Target, a MarR family winged helix-turn-helix transcriptional regulator from Bacillus: MEHLVDLLLKNGIKPFSYFPKAVELEKKISHTDLSALVFLLMKEQLTMSELASDLGAPLSTITSMAKRLEKKGWIQRTSSPKDQRVIIVYLTEEGKILARQANEIMNQALRRVETALTEQELEQFVYLVLKVVKSLQQPEDEYNTSIKKKPTIRKISIDE

Starting design, an 81-residue minibinder: SPEAEYYITVFMLFLRLLDLMKKLEEQLEELKRRRENGEITEEEDEEANIAILETLLDMAVVIAMIFQERIREKKRKRAEQ

Predicted starting complex, target first:
Amino acid sequence: MEHLVDLLLKNGIKPFSYFPKAVELEKKISHTDLSALVFLLMKEQLTMSELASDLGAPLSTITSMAKRLEKKGWIQRTSSPKDQRVIIVYLTEEGKILARQANEIMNQALRRVETALTEQELEQFVYLVLKVVKSLQQPEDEYNTSIKKKPTIRKISIDE
Amino acid sequence: SPEAEYYITVFMLFLRLLDLMKKLEEQLEELKRRRENGEITEEEDEEANIAILETLLDMAVVIAMIFQERIREKKRKRAEQ
């Protein structure tokens, strides 16, 4: 039996380099910075504190990011009319264009998978992956199987 | 809104997938280089194989999470008709 890794090497698998739209996007903007733009696209505006909370980062980190994104012309910051200590962040038109391009790249990639697989095959794929993950966690669950079961899929809620 | 939370969740998972794809590519290229140059022990080769398989599992989990969210969203949209 041949190792899966050996098969990947033989076939010259380059999963990122063969995804040219993602490669071009990474040249323009980091994934962390792009996350901020997508949050702002979906929520229209956020305070600096809300953006920090949503990204799970310290406010100082978000302040540095915001300066960079504003310098690039993708966001603007302004004081809230209700409280001048509160800084509101929103996308510029250039920032909206970039965030929408990133969403379209994602949607095209996902549609390609959905074209290749039926809904039933996708459901079976999800089921099999979660079954494998659960199997790898069994040593801890094995000690506790007679007492109670804890959800192992807190971030994935459909499986059962 | 539920639709906005769906798009944010799936987009964050997609970015994670891209990071894992890049990681996998780097791992494969490094293992190939070390094997070709004779710069790897049998133990180091096995450690590299395990690391690559872990990255593949991480990718599979992220892909599964993305499509689980898409299936859930399709069901929610049908219920809202």

The site was mostly helical and largely hydrophobic. Binder helix 1 ran from target Phe39 and Met106, past His31, to the Lys14–Ser17 segment and Leu9. Helix 2 lay against target Val5, Leu110 and Leu122–Val129. All structures and binding outcomes were computed, not measured.

## Variant 1

Methionine was put in place of binder Leu15, which touched target His31 and Ser35, and alanine in place of Leu53, which touched target Leu4 and Val5. The predictions left the binder about as potent as the starting design. Met15 kept only His31 and Ala53 had no stable contact, suggesting that neither leucine was essential.

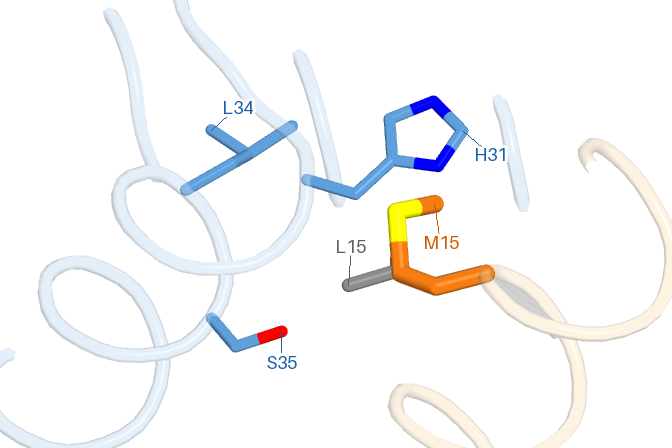
Methionine in place of Leu15 near target His31, Leu34 and Ser35, with the old side chain gray, the new one orange and target residues blue. These views use one predicted model apiece and draw its polar contacts as dashes; the description keeps to bonds found in a majority of the models.

## Variant 2

Valine was put in place of both binder Ile8, which contacted target Phe39, Met42 and Lys43, and Leu18, which contacted target Phe19, Ala22 and His31. This pair tended to leave predicted binding alone. Val8 retained Phe39 while Val18 met Phe16 and His31, so smaller hydrophobic side chains apparently sufficed.

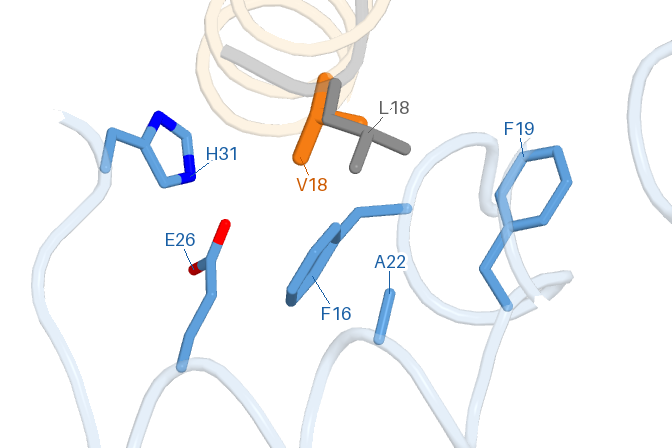
Valine in place of Leu18, with target Phe16, Phe19, Ala22, Glu26 and His31.

## Variant 3

Glycine was put in place of binder Phe14, which rested on target Phe19, Met106 and Ala109, and glutamine in place of Leu18, beside target Phe19, Ala22 and His31. Predicted binding suffered. Gly14 only grazed the target, Gln18 hydrogen-bonded to His31, and binder Lys22 lost its salt bridge to target Glu26. The hydrogen bond probably could not repay the lost hydrophobic burial.

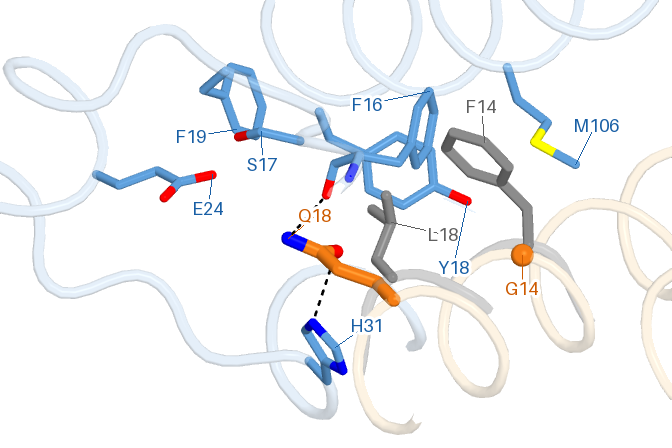
Glutamine in place of Leu18 and glycine in place of Phe14, with target Phe16–Phe19, His31 and Met106.

## Variant 4

Tryptophan was put in place of binder Glu5, which formed a salt bridge with target Lys43, and valine in place of Leu53, next to target Leu4 and Val5. Against the current lead, still the starting design, computed binding was roughly equivalent. Trp5 reached target Phe39 and Val53 touched target Met1, perhaps offsetting the contacts given up.

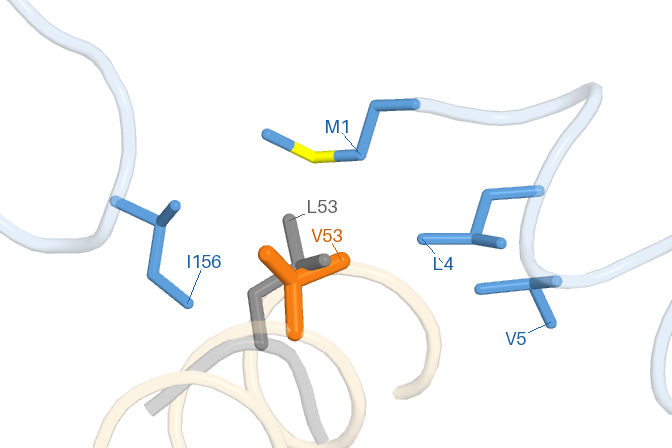
Valine in place of Leu53, with target Met1, Leu4 and Val5.

## Variant 5

Arginine was put in place of binder Glu25, which lay along target Lys14–Ser17 and hydrogen-bonded to Ser17 and the backbone of Phe16 and Ser17. Leucine came in place of binder Ile66, on target Leu110. These mutations were predicted to render the binder less potent. Leu66 kept its contact, but Arg25 merely brushed target Ile13. The likely cost was the hydrogen bonds: a carboxylate accepts them from backbone amides, whereas arginine's side chain cannot.

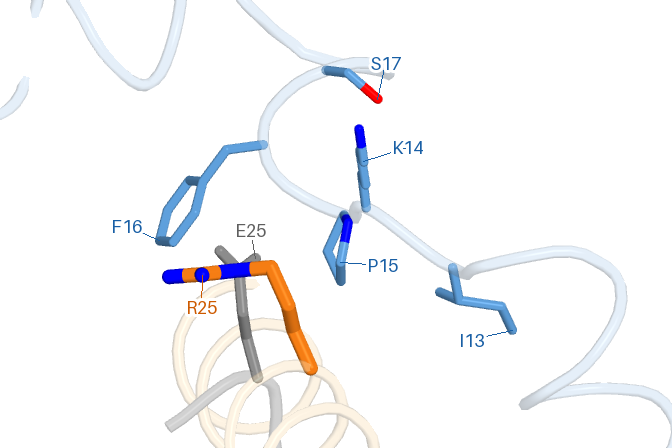
Arginine in place of Glu25, with target Ile13–Ser17.

## Variant 6

Glutamine was put in place of binder Ala60, which touched target Val129, and tyrosine in place of Ala64, which touched target Val126 and Val129. The pair greatly worsened predicted binding. Gln60 added target Phe125, Tyr64 traded Val129 for Leu130, and binder Val61 lost Val129. The larger side chains may have pushed closely fitted helices apart.

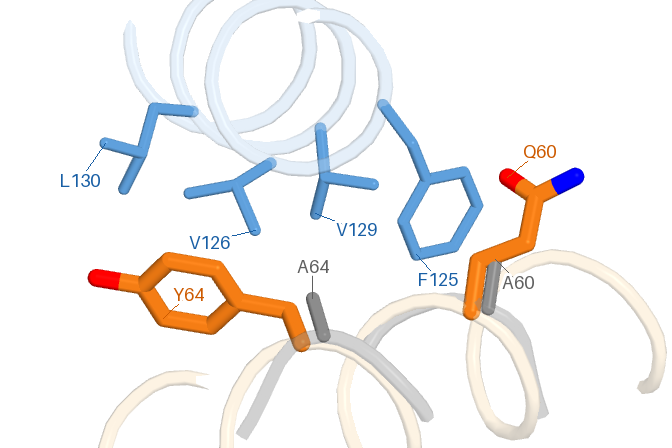
Tyrosine in place of Ala64 and glutamine in place of Ala60, with target Phe125, Val126, Val129 and Leu130.

## Variant 7

Aspartate was put in place of binder Glu25, the hydrogen-bonding partner of target Phe16 and Ser17, and glutamate in place of Asp58, which had no lasting target contact. Predicted binding improved, and this variant became the current lead. Asp25 preserved the hydrogen bonds, Glu58 stayed off the target, and binder Glu29 gained a salt bridge to target Lys14. The shorter carboxylate may have fitted this segment better, although neither mutation was tested alone.

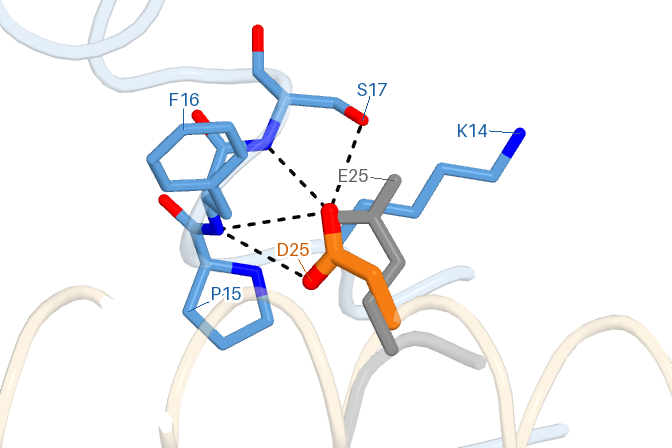
Aspartate in place of Glu25, with target Lys14–Ser17.

## Variant 8

Arginine was put in place of binder Leu31, which leaned on target Leu9, and lysine in place of Arg70, which lay on target Leu110 and paired with Glu114. Compared with the current lead, modelled binding was weaker. Arg31 kept Leu9 and added target Val5 and a salt bridge to Asp6; Lys70 kept its salt bridge but lost Leu110. Poorer hydrophobic packing at either position could have outweighed the added ion pair.

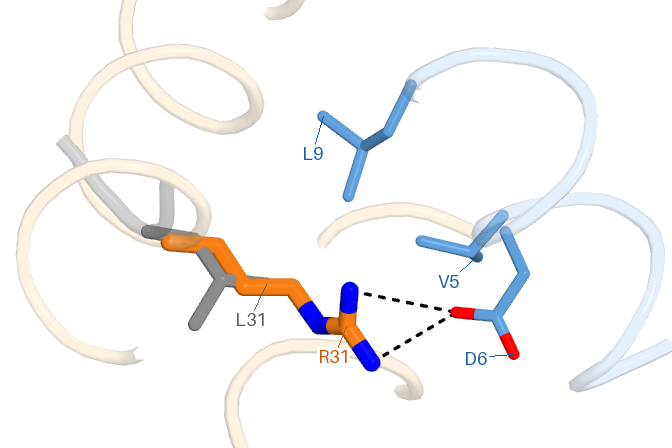
Arginine in place of Leu31, with target Val5, Asp6 and Leu9.

## Variant 9

Glycine was put in place of binder Leu18, then contacting target Phe16, Phe19, Ala22 and His31, and valine in place of Leu31, on target Leu9. The resulting binder was predicted to be less potent. Gly18 scarcely reached Phe16, and Val31 scarcely reached Leu9. Both probably left hydrophobic surface uncovered, and glycine may also have loosened the helix.

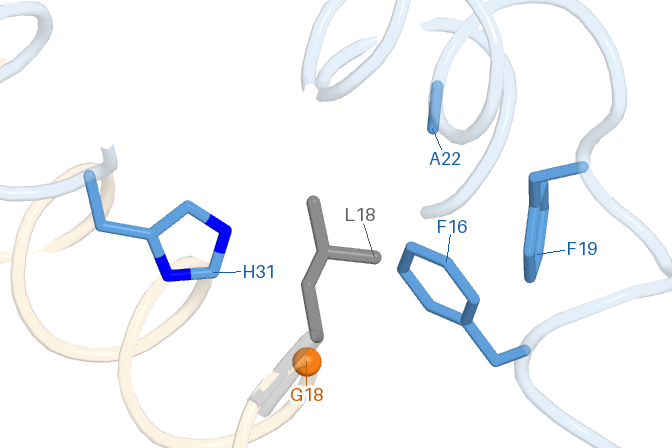
Glycine in place of Leu18, with target Phe16, Phe19, Ala22 and His31.

## Variant 10

Proline was put in place of binder Met12, which contacted target Ser35 and Phe39, and serine in place of Asn49, which contacted target Val5. Together they improved predicted binding, and the variant became the current lead. Pro12 kept Phe39 and Ser49 kept Val5, while binder Ala4 gained target Met42 and binder Tyr7 gained target Asn103 and Met106. Proline usually disrupts helices, but here it may have reseated the start of helix 1; its contribution was not separated from serine's.

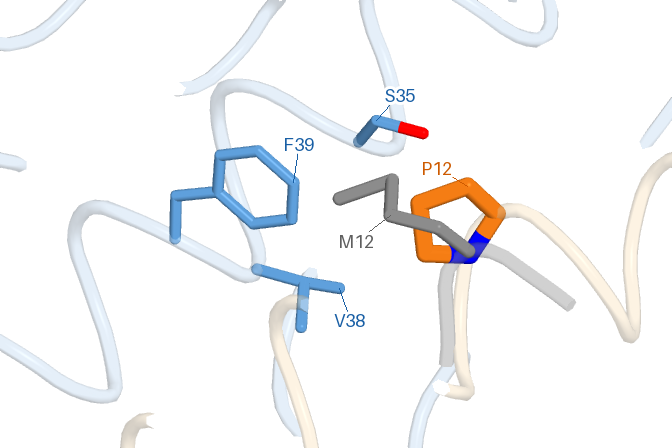
Proline in place of Met12, with target Ser35, Val38 and Phe39.

## Variant 11

Glutamate was put in place of binder Leu24, on target Pro15, and lysine in place of Ala64, on target Val126 and Val129. Computed binding declined. Both kept their partners and Lys64 added target Leu130, but binder Ile71 lost target Leu122. Placing charges against nonpolar surfaces was a plausible penalty.

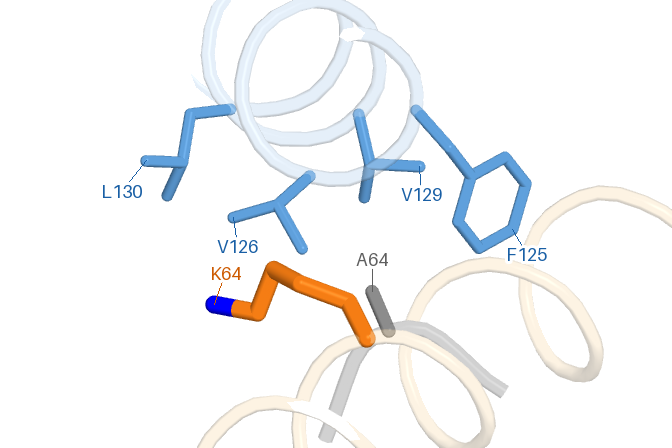
Lysine in place of Ala64, with target Phe125, Val126, Val129 and Leu130.

## Variant 12

Serine was put in place of binder Glu46, which lacked a stable target contact, and tryptophan in place of Ala64, facing target Val126 and Val129. Relative to the current lead, predicted binding was weaker. Ser46 hardly met the target, while Trp64 added target Leu130 and a hydrogen bond to the Val126 backbone. However, binder Ile71 lost target Leu122 and Glu123, and binder Lys75 lost its salt bridge to Glu123. Bulk at position 64 may have displaced the end of helix 2.

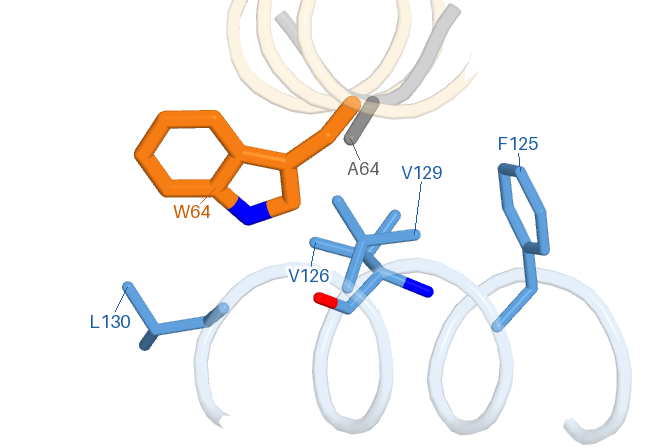
Tryptophan in place of Ala64, with target Phe125, Val126, Val129 and Leu130.

## Variant 13

Glutamine was put in place of binder Phe14, then against target Ile105, Met106 and Ala109, and tryptophan in place of Leu31, against target Leu9. The predictions rendered this binder far less potent. Trp31 kept Leu9 and added target Val5, but Gln14 retained only Met106, from which binder Tyr7 and Val10 withdrew. As in variant 3, removing the aromatic ring probably undermined this hydrophobic patch, though tryptophan may have shared the cost.

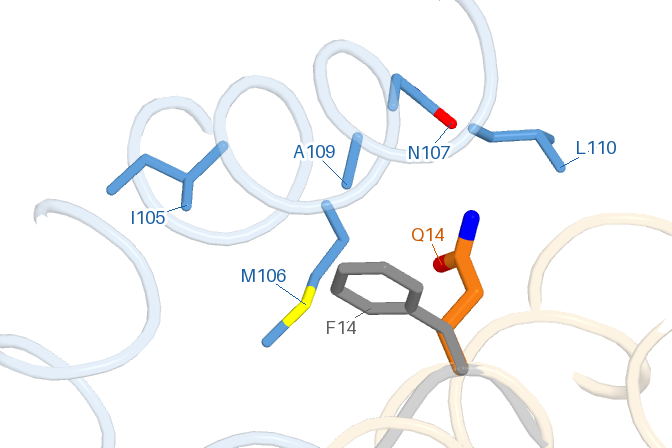
Glutamine in place of Phe14, with target Ile105, Met106, Asn107, Ala109 and Leu110.

## Variant 14

Lysine was put in place of binder Pro12, on target Phe39, and serine in place of Leu31, on target Leu9. This combination made predicted binding much worse. Both kept their partners, but binder Tyr7 lost its contact with target Asn103 and its hydrogen bond to Asn107. Polar side chains probably suited these nonpolar partners poorly, though the contacts did not fully explain so large a drop.

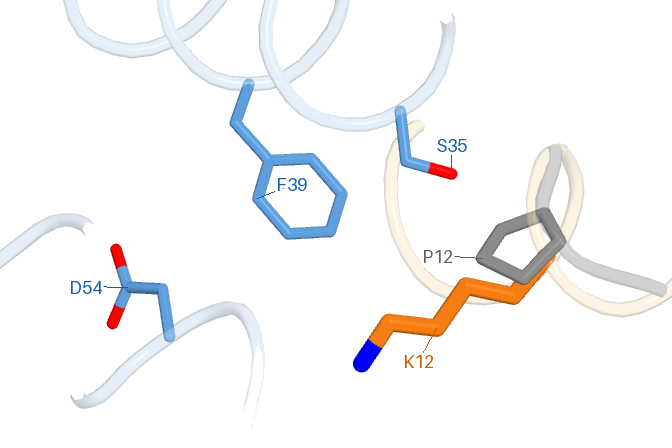
Lysine in place of Pro12, with target Ser35 and Phe39.

## Variant 15

Tyrosine was put in place of binder Asp19, which hydrogen-bonded to target His31, and arginine in place of Lys75, which paired with target Glu123. Predicted binding was essentially unaffected, and the current lead was kept. Tyr19 only skimmed His31, whereas Arg75 bridged target Glu119 and Glu123. The loss and gain may have cancelled, or both may have mattered little.

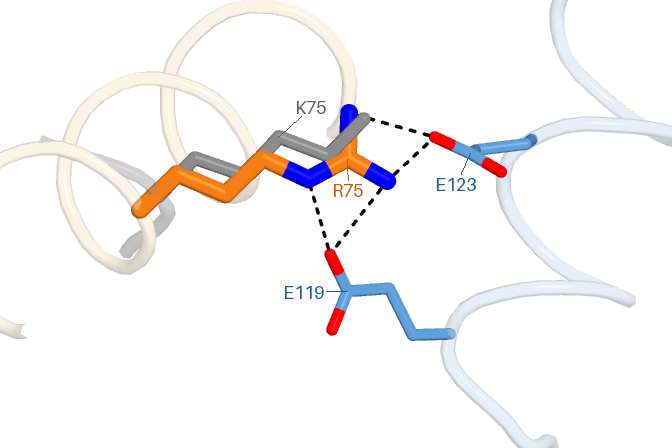
Arginine in place of Lys75, with target Glu119 and Glu123.

## The resulting design

The best design was variant 10, carrying Pro12, Asp25, Ser49 and Glu58. It was predicted to bind far better than the start, with a confidently modelled interface.

Final sequence: SPEAEYYITVFPLFLRLLDLMKKLDEQLEELKRRRENGEITEEEDEEASIAILETLLEMAVVIAMIFQERIREKKRKRAEQ

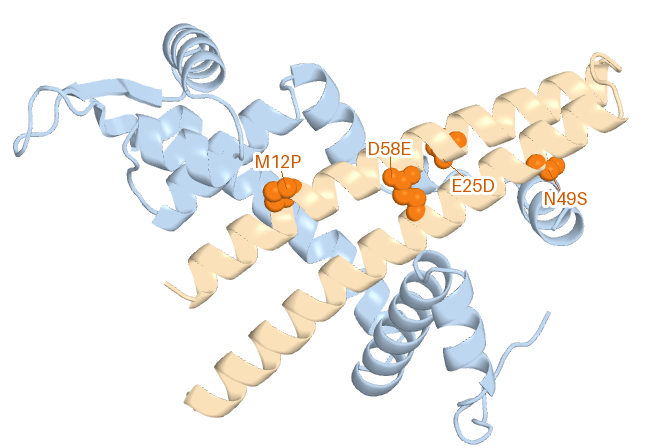
The final complex, with the target pale blue, the binder pale orange and side chains differing from the start as orange spheres.

## What the target wanted

Because mutations came in pairs, preferences at single positions were inferences. On binder helix 1, the predictions favored aromatic Phe14 against target Ile105, Met106 and Ala109, hydrophobic residues at 18 and 24, and leucine at 31 against target Leu9. They also favored a carboxylate at 25, best as aspartate, for the target's Phe16–Ser17 backbone, and proline at 12, against target Phe39, together with serine at 49. Binder Phe11 and Phe67 made broad hydrophobic contacts but were never varied.

On helix 2, the predictions favored small residues at 60 and especially 64, facing target Val126 and Val129, with basic residues at 70, 74, 75 and 78 meeting target Glu114, Glu119 and Glu123. Binder positions 5, 8, 15, 19 and 53 tolerated the changes tried. The features to avoid were bulk at 64, arginine at 25, and glycine or polar side chains on hydrophobic patches, even when they brought an extra hydrogen bond or salt bridge.